# Designing a minibinder against a bacterial COQ10 START domain protein

Target, Coenzyme Q-binding protein COQ10 START domain-containing protein: MRMPIELGVLSAALLLASGPVRAAGEAEVRTAQIAEEGSSISWGHAVAIIDEPIDEVLPVVVDYANYVQFMPNFTKSKVLAQRGHRAMVYMEVSVASGTFTLWGQLTFSESAGDGEARLVEARLVDGNMNAFRATWRLVPVDGGARTEVDFRIYVHPDMPLPSAVFSRENERAAGKTVRALRTRVAAAATRS

Starting binder: MEEYLYSPESREQLRKNLGKYPKTPEEVIRALAIILLELANGIVKDELIKAVAQSFIDKYGDESGLTYEEVVAKLRAAVEKLKKK

In silico complex, binder last:
Amino acid sequence: MRMPIELGVLSAALLLASGPVRAAGEAEVRTAQIAEEGSSISWGHAVAIIDEPIDEVLPVVVDYANYVQFMPNFTKSKVLAQRGHRAMVYMEVSVASGTFTLWGQLTFSESAGDGEARLVEARLVDGNMNAFRATWRLVPVDGGARTEVDFRIYVHPDMPLPSAVFSRENERAAGKTVRALRTRVAAAATRS
Amino acid sequence: MEEYLYSPESREQLRKNLGKYPKTPEEVIRALAIILLELANGIVKDELIKAVAQSFIDKYGDESGLTYEEVVAKLRAAVEKLKKK
């Protein structure tokens, strides 16, 4: 069953139902929930190693206009404005078999982290969600041959669901997002 | 770089999106039932239905016109009806 309640997010079906065995032989995407102080809703957290240098991974992460091509359940992703390392992006995700759409105008900011880390942060400007935040942390590893990806997402849709449900869906969303990124990067690498 | 953020076109797109948001208690309950079936891979335990009904009451309360027991009953019925899909 394919349900659009996901912000890249709630369906395991995109990656698992396709039965791609290419996930076999790749390091597992590890997921967890991270508590948010003052909230009963946890962040979703996903960590993986991508077998490409950061210079091959980061461009895919910041390719916001093309998220609709590879991020689960996205129906729109449009760059409204961009100046330097900041972008304003309008995004839509279908929910509950198209019963409604989560939508948002988000700011995306790229920055340097500690050491050689690169950070991408998304924040909600306007939309039909109570909260949305996401962060990517990319770190070159193994002499720069590979990239460690640490992705975190906090979504609180304006829906009457228990906090534990939102927390679990945030964790599922984090995992699916990182798997989608890894697949997209791998596809780009085989073309070069 | 264009001023796209709140252009007439962007506002019209937002209005179209709002038209797809559930508007009535019954529409919300149906959407919740669809979400529950997806999350539970088709096997929705009654404990989860009751937790969602409580969240519905906590959010809407008297505005919905429904009691907790009515929401539970409607969620159960919606889940059963949708299982055949």
């Amino acid at each position: 069953m394919r349900m659009p309640i996901e912000l890249g997010v709630l369906s395991a079906a995109l990656l698992l139902a396709s039965g791609p065995v290419r996930a076999a032989g790749e390091a597992e995407v590890r997921t967890a929930q991270i508590a948010e102080e003052g909230s009963s809703i946890s962040w979703g957290h996903a960590v993986a190693i991508i077998d490409e240098p950061i210079d091959e991974v980061l461009p895919v992460v910041v390719d916001y206009a093309n998220y609709v091509q590879f991020m689960p359940n996205f129906t729109k992703s449009k760059v409204l404005a961009q100046r330097g390392h900041r972008a304003m992006v309008y995004m839509e995700v279908s929910v509950a078999s198209g019963t409604f759409t989560l939508w948002g105008q988000l700011t995306f900011s790229e920055s340097a982290g500690d050491g050689e880390a690169r950070l991408v942060e998304a924040r909600l400007v306007d939309g039909n969600m109570n909260a949305f935040r996401a962060t990517w942390r990319l770190v070159p590893v193994d002499g720069g041959a590979r990239t460690e990806v640490d992705f975190r997402i906090y979504v609180h849709p304006d829906m009457p669901l228990p906090s534990a449900v939102f927390s679990r869906e945030n964790e599922r969303a984090a995992g699916k997002t990182v798997r989608a990124l890894r697949t997209r990067v791998a596809a780009a690498a085989t073309r070069s | 770089m264009e001023e796209y953020l709140y252009s007439p076109e962007s506002r019209e797109q937002l209005r179209k999106n709002l038209g797809k948001y559930p508007k009535t208690p019954e529409e919300v309950i149906r959407a919740l039932a669809i979400i529950l079936l997806e999350l539970a891979n088709g096997i929705v335990k009654d404990e989860l239905i009751k937790a969602v009904a409580q969240s519905f009451i906590d959010k809407y309360g008297d505005e919905s016109g429904l009691t907790y027991e009515e929401v539970v009953a409607k969620l159960r019925a919606a889940v059963e009806k949708l299982k055949k899909k």

All structures and outcomes here come from computational prediction, not from experiment.

## Binder helices 2 and 3

Design 1. What does the binder edit Leu39Val do in helix 2?

Result: Predicted binding is unchanged, so the starting binder remains the current lead. Leucine rests on target Val165 and Glu169, while the shorter valine meets target Arg168 and Glu169, apparently an even trade.

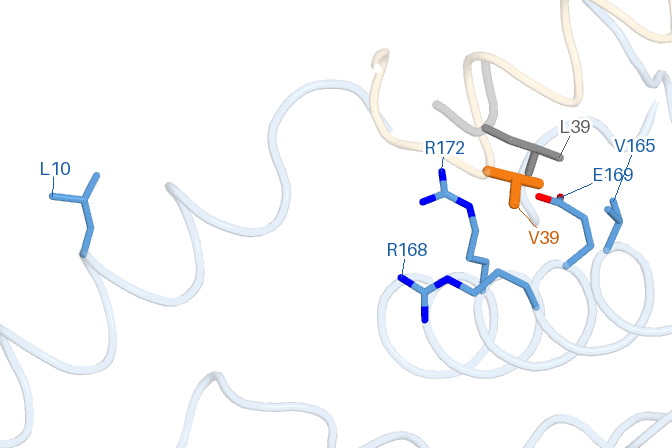
Leu39Val near target Val165, Arg168 and Glu169, with the old side chain gray, the new one orange and target residues blue. In every panel, a dashed line is a polar contact in that particular model; only those that persist from model to model count as bonds in the text.

Design 2. How does the binder fare with Ile35Phe in helix 2 and Ala51Phe in helix 3?

Result: The pair is predicted to impair binding and is dropped. Ile35 lies against target Met159 and Leu161, and Ala51 grazes target Pro162. The edited binder cannot be placed reliably, so contacts cannot show whether either ring fits.

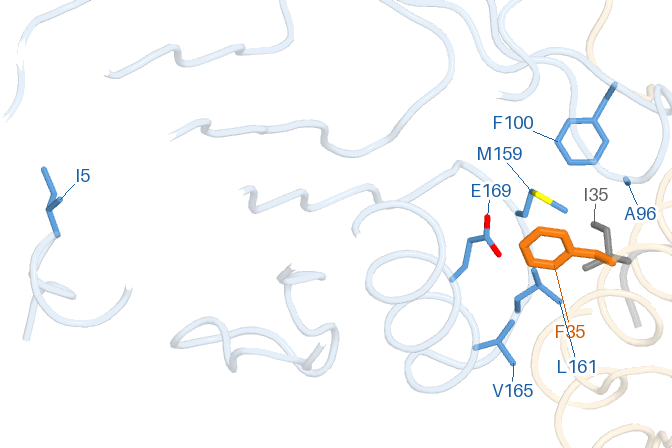
Ile35Phe with target Phe100, Met159, Leu161 and Val165.

Design 3. What follows from Ser55Ile and Tyr60Val in helix 3?

Result: Predicted binding is reduced, and neither edit is kept. Both original residues touch target Pro160, and Ser55 also meets target Leu161. Two beta-branched side chains may suit this helix poorly, but the new arrangement is too uncertain to tell.

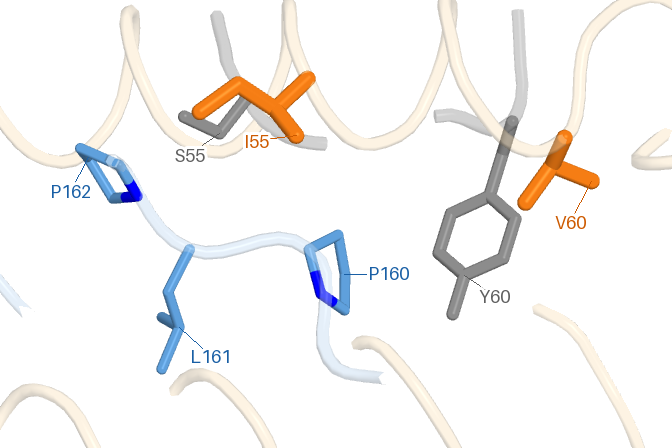
Ser55Ile and Tyr60Val with target Pro160, Leu161 and Pro162.

## Binder loops and the interface rim

Design 4. Do the loop edits Met1Asn and Lys20Thr matter?

Result: They leave predicted binding unchanged and are set aside. Asn1 gives up methionine's contact with target Arg83, while Thr20 forms a hydrogen bond to target Thr101, which lysine only brushes. Loss and gain may cancel.

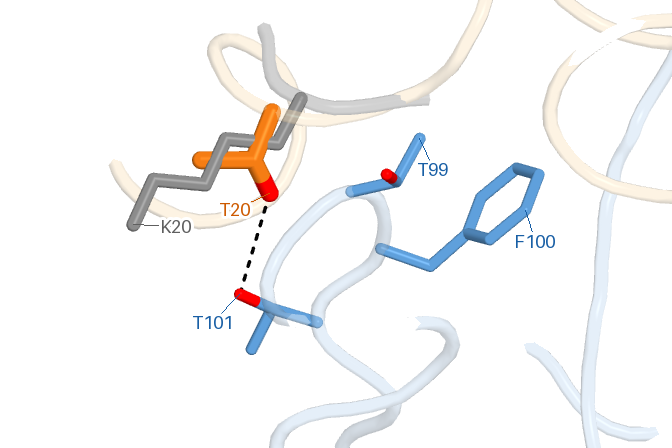
Lys20Thr with target Thr99, Phe100 and Thr101.

Design 5. What happens with Glu38Phe in helix 2 and Leu48Val in helix 3?

Result: Predicted binding is reduced, so the current lead stays. There, Glu38 has no stable target partner and Leu48 only skims target Val165. Without a dependable model of the edited complex, the loss is unexplained.

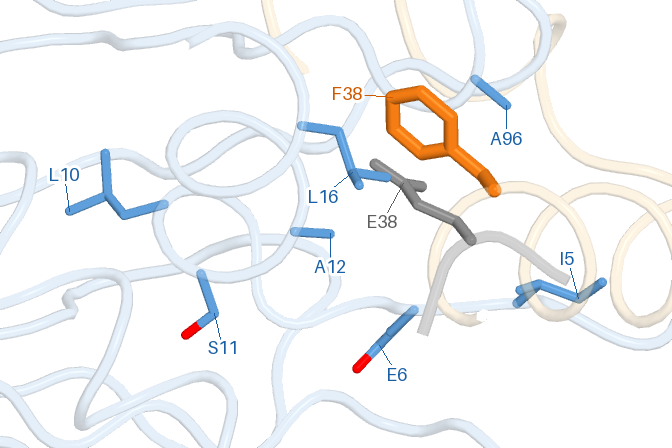
Glu38Phe with target Ile5, Leu10 and Ala96.

Design 6. What does Glu38Ala do alone?

Result: Predicted binding is unchanged, and the edit is not kept. Neither side chain holds a steady target contact, suggesting that the charge contributes little in this binder.

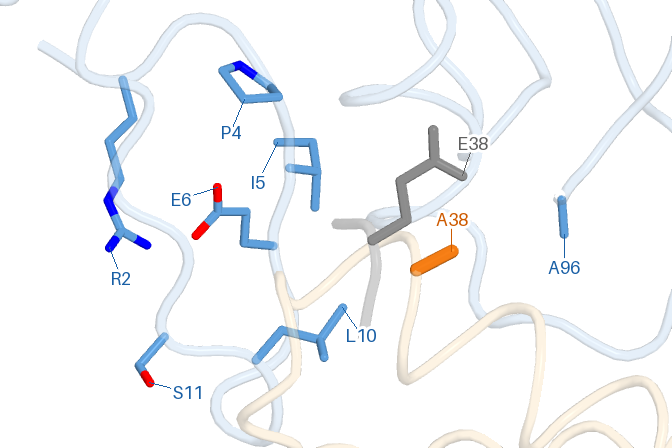
Glu38Ala with target Ile5, Leu10 and Ala96.

Design 7. How does Leu5Phe affect the binder's opening loop?

Result: With predicted binding unchanged, Leu5 stays. Leucine touches target Leu80 and Met88. Phenylalanine keeps only the latter contact and adds a hydrogen bond from its backbone to target Gln105, perhaps compensating.

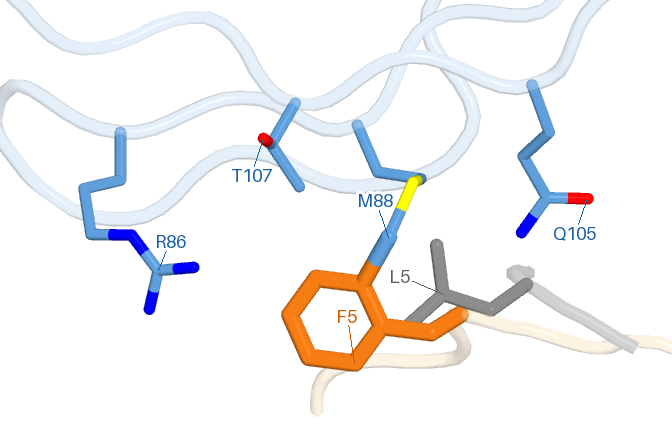
Leu5Phe with target Met88 and Gln105, the old binder overlaid on the new pose.

## Binder helix 1 and target Trp103

Design 8. What comes of combining Leu18Ala in helix 1 with Leu39Val?

Result: Predicted binding is greatly improved, and this becomes the current lead. The binder shifts: Ala18 settles against target Trp103, which Leu18 hardly reaches, and binder Arg15 joins it. Position 39 keeps target Glu169 but loses target Val165. Since Leu39Val alone is neutral, Leu18Ala appears necessary, acting alone or with Val39. Its smaller side chain may let the helix approach the tryptophan ring.

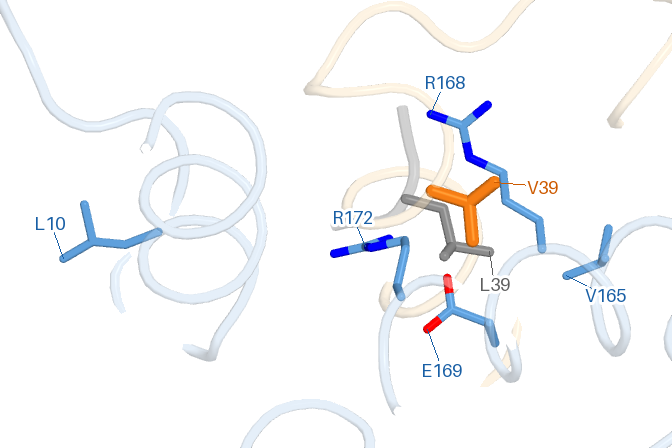
Leu39Val with target Val165, Arg168 and Glu169.

Design 9. What is the effect of Arg15Tyr in the same helix?

Result: It is predicted to impair binding, so Arg15 stays. Tyrosine touches target Tyr90 and hydrogen-bonds to target Gln105, but abandons target Trp103. Arginine's long, positively charged side chain suits an aromatic face, and that contact may outweigh its replacements.

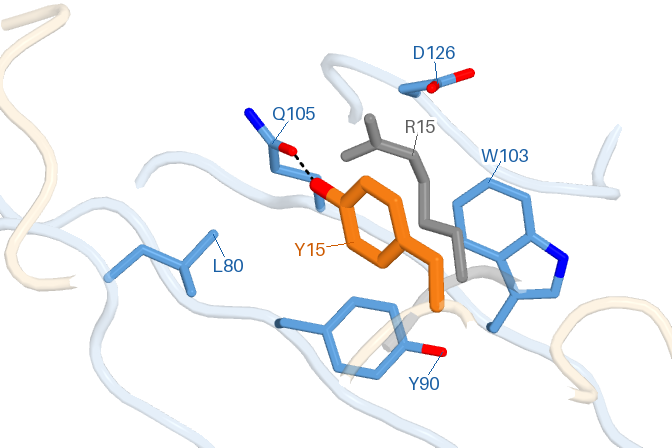
Arg15Tyr with target Tyr90, Trp103 and Gln105.

## Along the target helix at Arg168

Design 10. How do Ala40Tyr in helix 2 and Leu82Met in helix 4 fare?

Result: They are predicted to improve binding, and both enter the current lead. Ala40 has no steady partner, whereas tyrosine reaches target Val165 and Arg168. Binder Leu36 also gains target Val165, binder Tyr4 gains target Met88, and the backbone of binder Val39 hydrogen-bonds to target Arg168. Position 82 makes no lasting contact either way, so the ring is the likelier cause, though it is not tested alone.

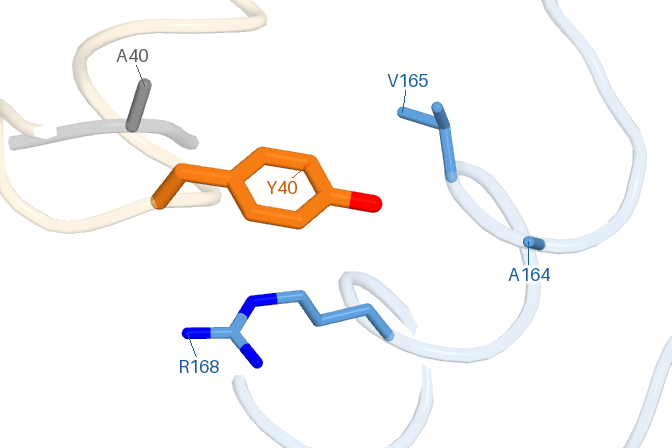
Ala40Tyr with target Ala164, Val165 and Arg168.

Design 11. What about Glu9Met in helix 1 with Ala51Trp in helix 3?

Result: Predicted binding is unchanged, and both are left out. The original residues scarcely engage the target. Met9 reaches target Leu80 and Trp51 covers target Pro162 and Ala164, while binder Tyr4 loses target Met88. Extra hydrophobic contact seems to bring no net benefit here.

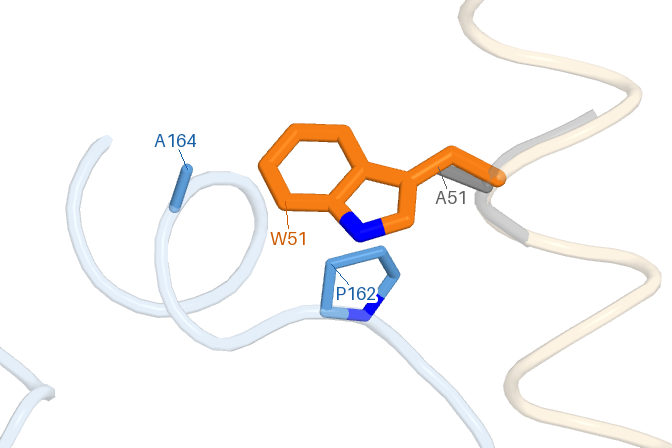
Ala51Trp with target Pro162 and Ala164.

Design 12. What do Leu32Ile and Val39Asp do in helix 2?

Result: Predicted binding is reduced, and the pair is dropped. Ile32 retains leucine's contacts with target Pro160 and Leu161. Asp39 keeps the backbone bond to target Arg168 and gains a salt bridge to target Arg172, but puts negative charge beside target Glu169. Binder Tyr40 also loses target Val165. Repulsion may outweigh the bridge, although Ile32 could contribute.

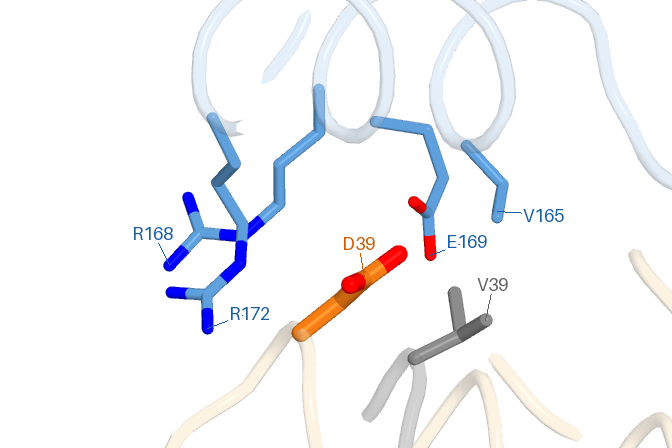
Val39Asp with target Arg168, Glu169 and Arg172.

Design 13. What follows from Tyr40Leu together with Met82Leu?

Result: Predicted binding is sharply reduced, so Tyr40 and Met82 stay. Leu40 touches target Arg168 but no longer target Val165, and position 82 still lacks a partner. This again suggests that a broad ring spans the site better, though both positions again change together.

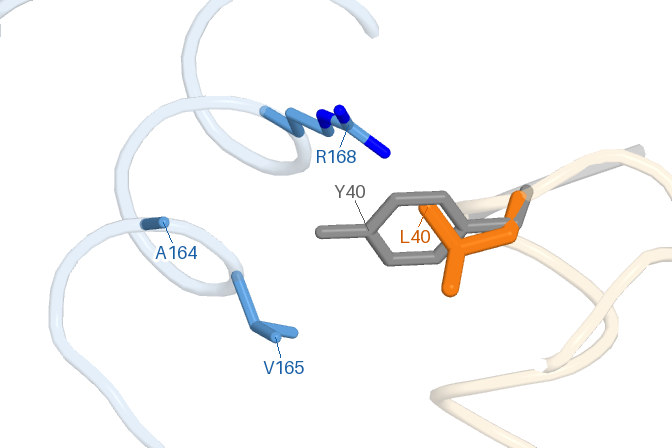
Tyr40Leu with target Ala164, Val165 and Arg168.

## Between target Val95 and Glu169

Design 14. How does the binder respond to Asn17Lys in helix 1 and Val39Phe?

Result: Predicted binding is unchanged, and the current lead stands. Position 17 swaps a glancing contact with target Glu92 for one with target Lys76. Phe39 adds target Val95 and Val165, but binder Ala31 loses target Thr99 and Phe100, and binder Ile35 loses target Leu161. These losses may offset the gains.

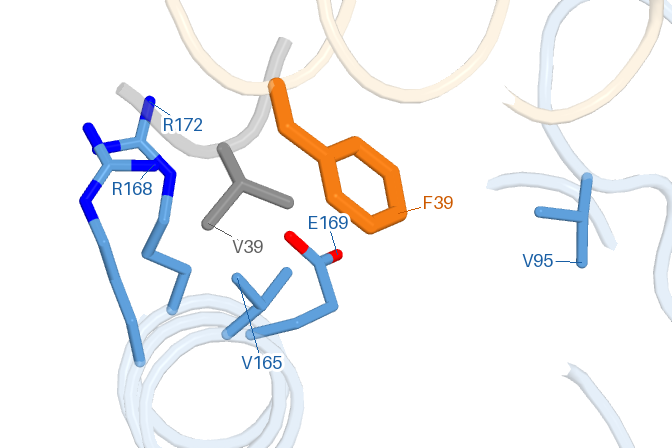
Val39Phe with target Val95, Val165, Arg168 and Glu169.

Design 15. What does Ile35Tyr do in helix 2?

Result: It leaves predicted binding unchanged and is not kept. Both side chains touch target Val95, Met159 and Leu161, but tyrosine exchanges target Ala96 and Phe100 for target Val165 and Glu169. Binder Tyr21 loses its hydrogen bond to the backbone of target Asp158.

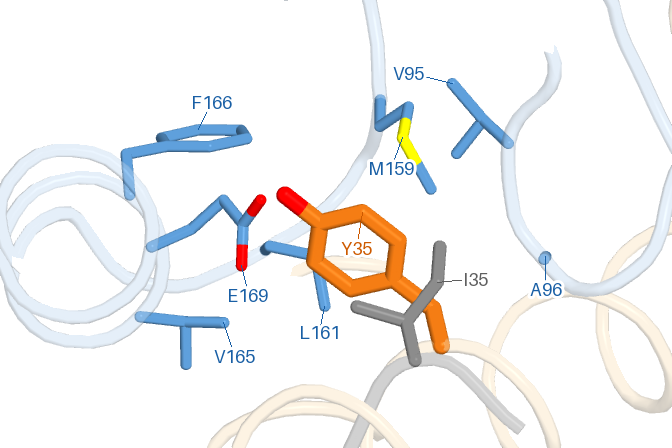
Ile35Tyr with target Val95, Met159, Leu161, Val165 and Glu169.

Design 16. What does Ile35Phe do at the same site?

Result: Predicted binding is improved, making this the current lead. Phenylalanine makes the same exchange of partners as tyrosine, with the same loss at binder Tyr21. Binder Glu38 also gains contact with target Ala96 and a hydrogen bond to the backbone of target Ser97. This largely nonpolar site may welcome a ring but penalize a buried hydroxyl. The loss in design 2 may therefore reflect Ala51Phe or the different surrounding sequence.

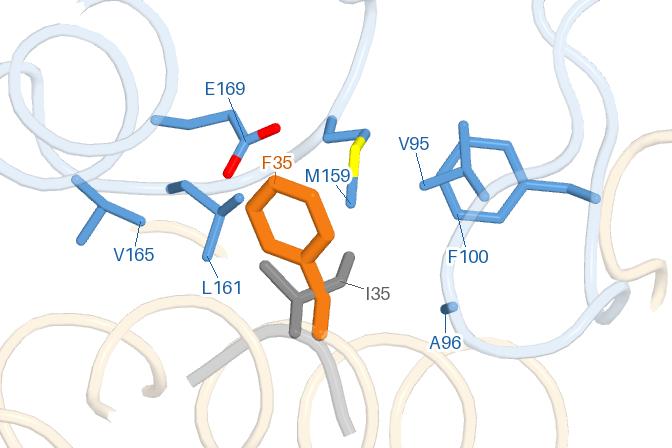
Ile35Phe with target Val95, Met159, Leu161, Val165 and Glu169.

## The whole interface

Design 16 is the best overall, with predicted binding greatly improved over the start. It carries Leu18Ala, Ile35Phe, Leu39Val, Ala40Tyr and Leu82Met.

Its sequence: MEEYLYSPESREQLRKNAGKYPKTPEEVIRALAIFLLEVYNGIVKDELIKAVAQSFIDKYGDESGLTYEEVVAKLRAAVEKMKKK

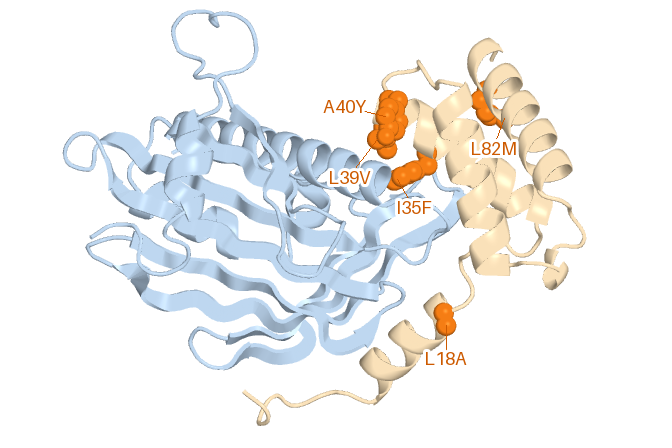
The final complex, with the target pale blue, the binder pale orange and side chains that differ from the start as orange spheres.

The predictions favor a largely hydrophobic face on binder helix 2. Phenylalanine suits position 35, among target Val95, Met159, Leu161 and Val165, and tyrosine probably suits position 40, across target Val165 and Arg168. Position 39 tolerates several nonpolar side chains. In helix 1, the favored combination is a small residue at 18 and arginine at 15, which meet target Trp103 when Ala18 is introduced.

Binder Leu32, Val52, Ser55, Phe56 and Tyr60 cover the target loop from Pro160 to Pro162, while binder Lys59 pairs with target Asp158. The predictions favor preserving this patch and avoiding tyrosine at 15. Less certainly, because the edits come in pairs, they disfavor aspartate at 39, leucine at 40, beta-branched residues at 55 and 60, and phenylalanine at 38 with valine at 48.